User: How can a small helical protein grip a surface where greasy side chains lie among charged groups and loop backbone that needs hydrogen-bond partners? The target is the antitoxin HipB, a helix-turn-helix transcriptional regulator from Gammaproteobacteria.

Target sequence: MVIITPQMLAVYLKDYRKQKNLTQAEVANQVGLRQATISDFEKNPNKVTIETFFKIVTALGLEIHLLPKSENEEGVDIW

Starting 67-residue minibinder: MNLAGLPLEEAAVILALAFIGGPLSPEMERGVRRFVREKRARGEDFTFEELFNAVMRIFREVAAANQ

Expert: It has to bury nonpolar surface without crowding it or stranding polar groups away from water. All structures and outcomes here come from computation, not laboratory measurement.

User: The first step is A11Q, in binder helix 1. What happens?

Expert: The variant is predicted to bind better and becomes the current lead. The start has no reliable modelled placement, whereas Gln11 now rests against target Phe54. Its longer side chain may reach surface that alanine cannot.

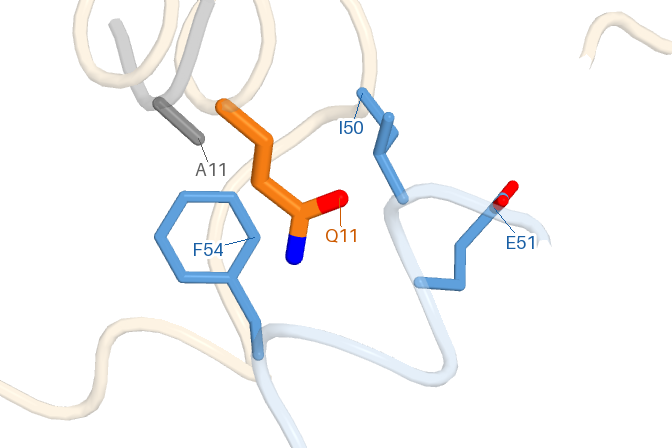
A11Q is shown with the old side chain gray, the new one orange, and target Ile50, Glu51 and Phe54 blue. Each close-up shows one of several predicted models, with close polar atoms joined by dashes; the description keeps to bonds found in a majority of the models.

User: What about F19W, further along that helix?

Expert: It is predicted to be strongly deleterious, so Phe19 stays. Phenylalanine lies against target Pro6 and Leu9 and makes a backbone hydrogen bond with target Ile4. With tryptophan no dependable pose emerges, perhaps because the larger ring does not fit.

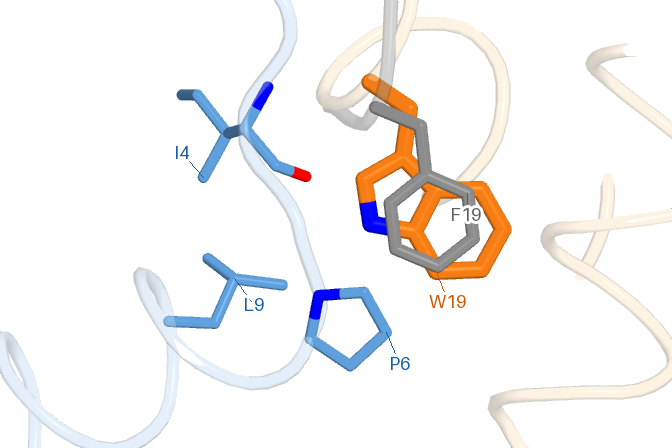
F19W is shown with target Ile4, Pro6 and Leu9.

User: And F59H, in helix 3?

Expert: This substitution is predicted to be neutral and is not kept. Either ring touches target Met1, suggesting that this contact tolerates some polarity.

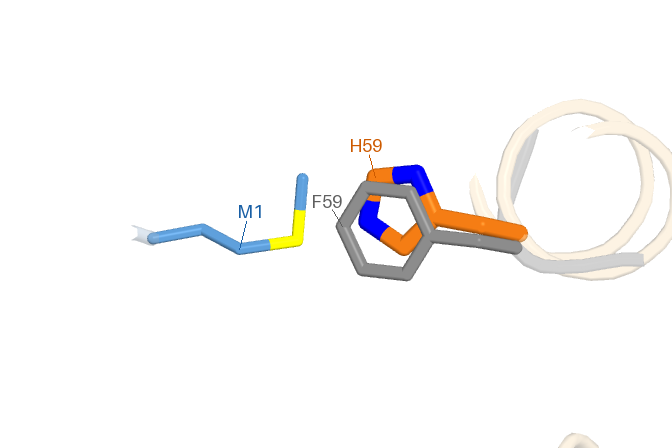
F59H appears beside target Met1.

User: How does the same exchange fare at F52H?

Expert: Here the design is predicted to bind worse, so Phe52 remains. From helix 3 it covers target Ile3, Thr5 and Pro6, while histidine keeps only Pro6. The smaller, more polar ring probably covers this stretch poorly, even though binder Phe48 gains contact with target Leu9.

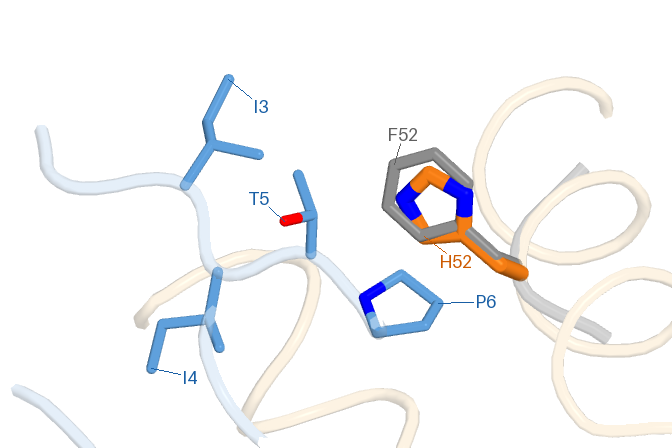
F52H is drawn with target Ile3, Ile4, Thr5 and Pro6.

User: What does D45L do in the loop before helix 3?

Expert: Predicted binding hardly changes, and Asp45 is retained. Leucine removes a negative charge near target Glu51 but finds no lasting contact itself, so that repulsion seems to cost little.

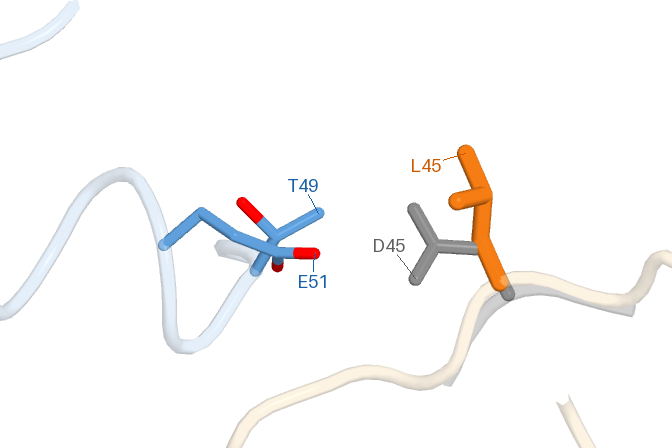
D45L appears with target Thr49 and Glu51.

User: And E49D, early in helix 3?

Expert: It is predicted to be neutral, leaving Glu49 in place. Both acids form a salt bridge with target Lys47 and a backbone hydrogen bond with target Asn46, so the shorter one apparently does the same job.

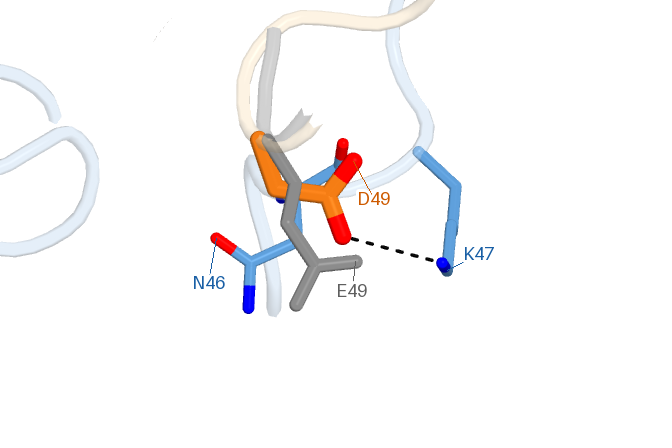
E49D is shown with target Asn46 and Lys47.

User: Back in helix 1, what comes of F19M?

Expert: The variant is predicted to bind about as well, and the current lead stands. Methionine gives up the ring's packing against target Pro6 and Leu9 but preserves the backbone bond to target Ile4. Binder Phe48 picks up target Leu9, which might compensate.

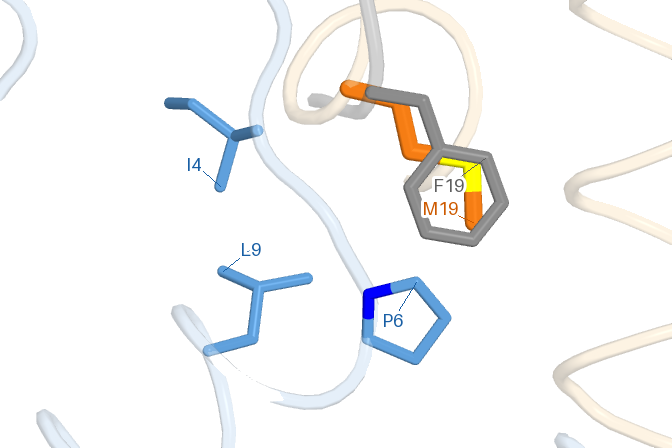
F19M is drawn with target Ile4, Pro6 and Leu9.

User: What about A4E, in the binder's opening loop?

Expert: The prediction is neutral, so Ala4 stays. Alanine touches target Phe54 and Lys55, and glutamate only Lys55. The opposite charges form no modelled salt bridge.

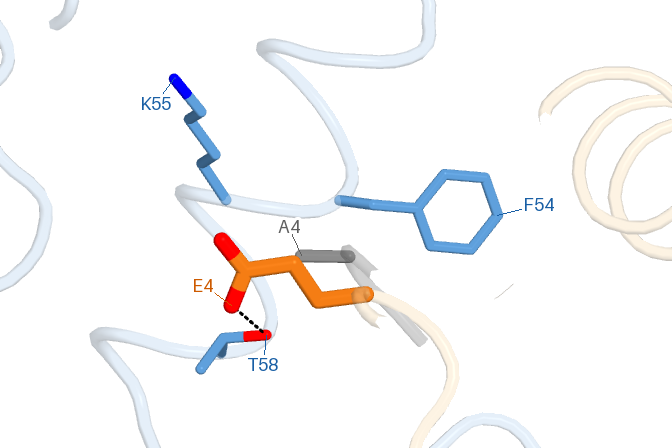
A4E appears with target Phe54, Lys55 and Thr58.

User: How does A18I, in helix 1, turn out?

Expert: It is predicted to be beneficial and joins the current lead. Alanine only grazes target Ile4 and Val76, whereas isoleucine settles against target Leu9 and Ile64. Filling this nonpolar space plausibly outweighs the contacts lost between binder Ala4 and target Phe54, and between binder Leu17 and target Leu66.

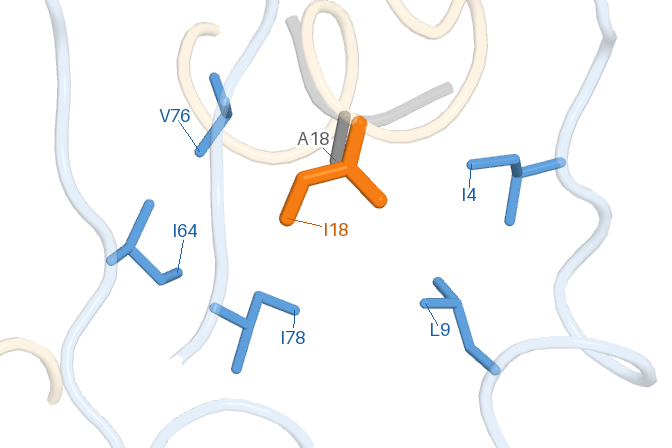
A18I is shown among target Ile4, Leu9, Ile64, Val76 and Ile78.

User: And M1S, at the binder's amino terminus?

Expert: This design is predicted to bind better, so Ser1 is carried forward. Neither residue has a persistent contact with the target, which leaves the gain unexplained.

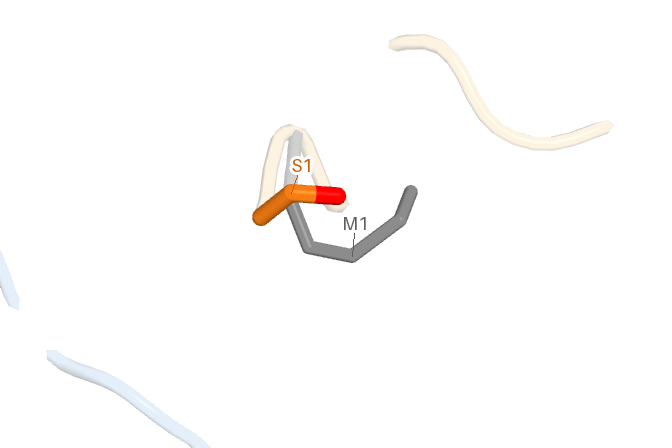
M1S is shown with no target residue near enough to draw.

User: What happens with I18F?

Expert: Predicted binding is far worse, and Ile18 stays. In the current lead it meets target Leu9, Ile64 and Ile78. Phenylalanine loses Leu9 and lies against target Ile64, Val76, Asp77 and Ile78, suggesting that the rigid ring cannot enter the space isoleucine fills.

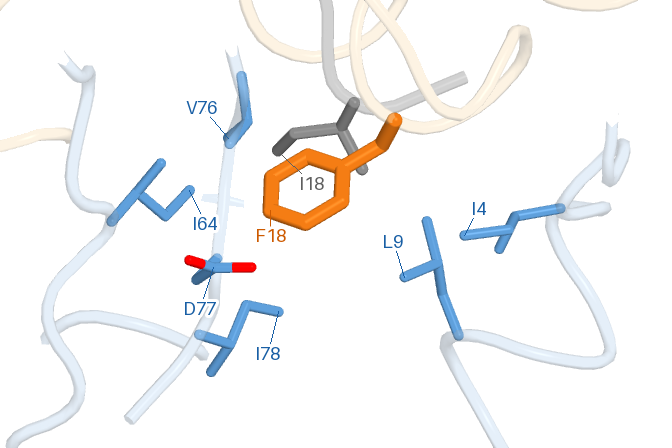
I18F appears among target Leu9, Ile64, Val76, Asp77 and Ile78.

User: What about T47E, in the loop before helix 3?

Expert: It is predicted to be deleterious and is dropped. Both residues touch target Lys47, but only threonine hydrogen-bonds to the backbone of target Asn46. Glutamate lacks the hydroxyl that probably secures this loop.

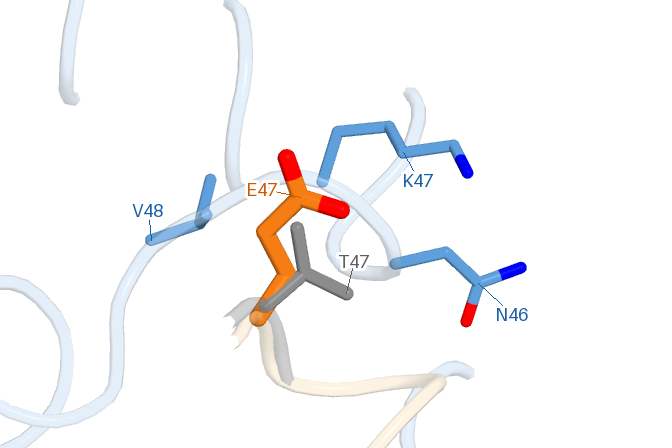
T47E is drawn with target Asn46, Lys47 and Val48.

User: How does A12V fare in helix 1?

Expert: This step is predicted to be neutral, so Ala12 remains. Valine, like alanine, merely brushes target Ile50, so its extra carbons seem to add little.

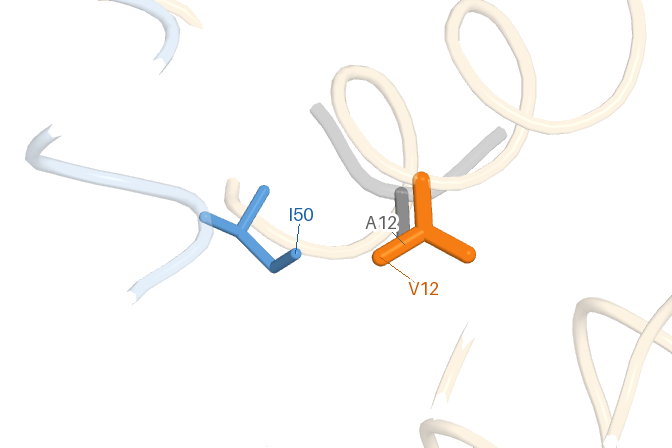
A12V appears beside target Ile50.

User: And A12M, at the same position?

Expert: That variant is predicted to bind far worse and is set aside. Methionine makes fuller contact with target Ile50, but binder Phe46 stops packing there, despite gaining a backbone bond to it. The long side chain may crowd a neighbor off the patch they share.

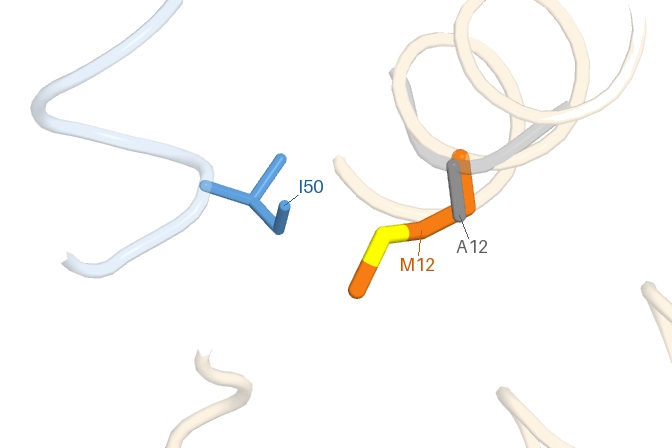
A12M is shown beside target Ile50.

User: What does F48L do at the start of helix 3?

Expert: It is predicted to be beneficial and enters the current lead. Leucine keeps the contacts with target Pro6, Pro45, Ile50 and Phe53 and the backbone bond to target Val48. It trades packing on target Phe41 and Asn46 for Val48, while binder Ile18 gains target Val76. A smaller side chain may let the binder sit more snugly.

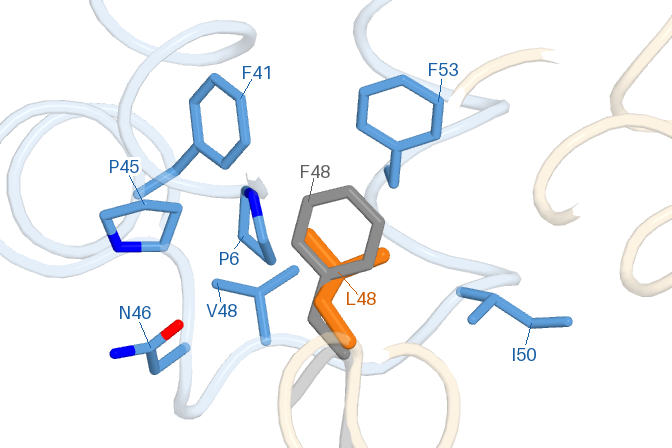
F48L is drawn among target Pro6, Phe41, Pro45, Val48, Ile50 and Phe53.

User: With Leu48 in place, what comes of F19M?

Expert: Again it is predicted to be neutral, and Phe19 stays. The backbone bond to target Ile4 survives, while packing on target Pro6 and Leu9 goes. Since binder Phe48 is now absent, compensation by that ring looks unnecessary; keeping the backbone paired may matter more.

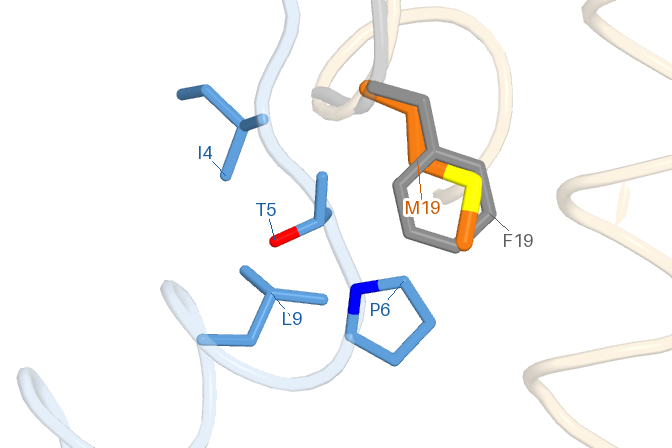
F19M appears with target Ile4, Thr5, Pro6 and Leu9.

User: And L17I, in helix 1?

Expert: Predicted binding is about the same, so Leu17 is retained. Leucine touches target Leu66 and Val76 and isoleucine holds neither, which suggests these contacts contribute little.

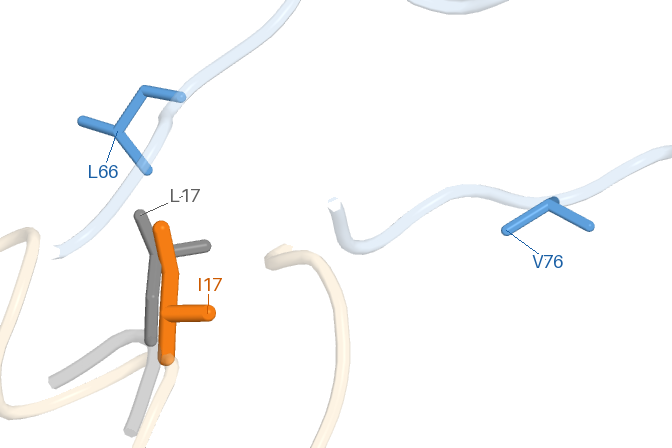
L17I is shown with target Leu66 and Val76.

User: What about F46I, in the loop before helix 3?

Expert: The design is predicted to bind better and becomes the current lead. Isoleucine keeps the packing against target Ile50 and adds a backbone hydrogen bond to it, while binder Asp45 gains target Thr49. Its beta-branched side chain may favor an extended backbone suited to pairing. The same bond appears with A12M, so it alone does not guarantee a gain.

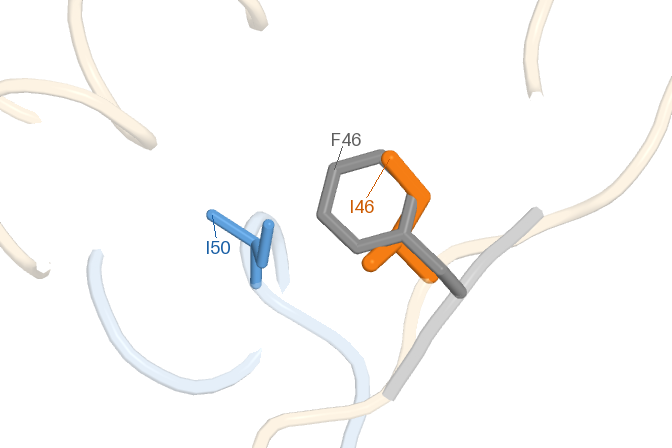
F46I is drawn beside target Ile50.

User: How does L3E fare in the opening loop?

Expert: It is predicted to be neutral and is not adopted. Glutamate keeps leucine's contacts with target Phe54 and Ile64 and adds a hydrogen bond to the Ile64 backbone. The cost of partly burying a charge may cancel that benefit.

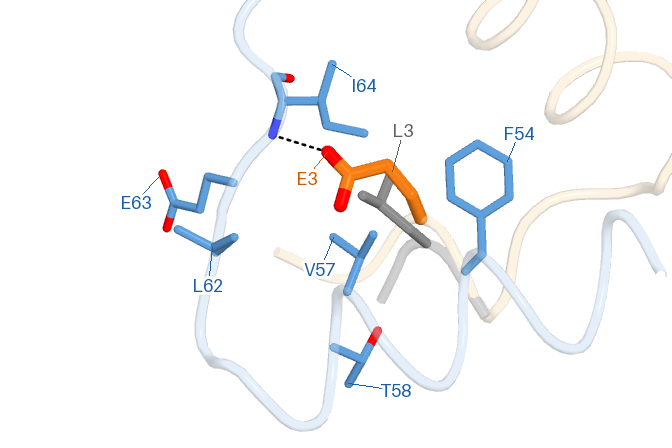
L3E appears with target Phe54, Val57, Thr58 and Ile64.

User: Which design ranks best overall, and what does this target want?

Expert: The design combining M1S, A11Q, A18I, F46I and F48L ranks best and is predicted to bind far better than the start, with a confidently modelled interface.

Its sequence: SNLAGLPLEEQAVILALIFIGGPLSPEMERGVRRFVREKRARGEDITLEELFNAVMRIFREVAAANQ

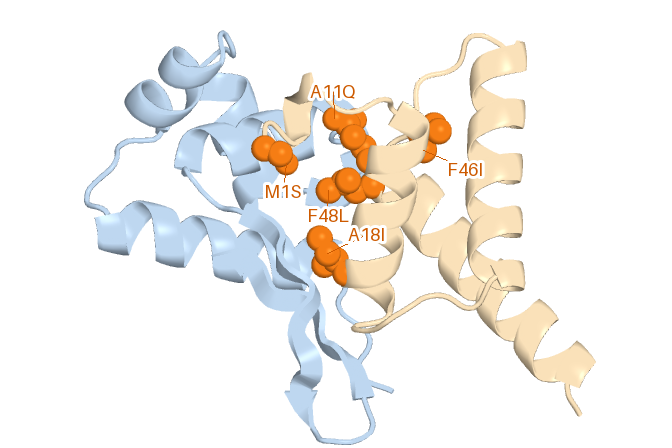
The whole complex shows the target in pale blue, the binder in pale orange and side chains that differ from the start as orange spheres.

The predictions favor fitted nonpolar packing supported by backbone hydrogen bonds. In binder helix 1, Gln11, Ile14 and Leu15 cover the patch around target Ile50 and Phe54, although positions 14 and 15 are untested. Position 18 favors a medium aliphatic side chain, 19 accepts phenylalanine or methionine, and 12 should stay small.

Binder residues 46 to 49 pair with the backbone of target Ile50, Val48 and Asn46, with isoleucine favored at 46, threonine at 47, leucine at 48 and either acid tolerated at 49. Binder Phe52 supplies a nonpolar ring for the target's amino-terminal stretch. The charge changes tried bring no predicted gain. The predictions argue against oversized side chains at binder positions 12, 18 and 19, histidine at 52, and trading the hydroxyl at 47 for glutamate's charge.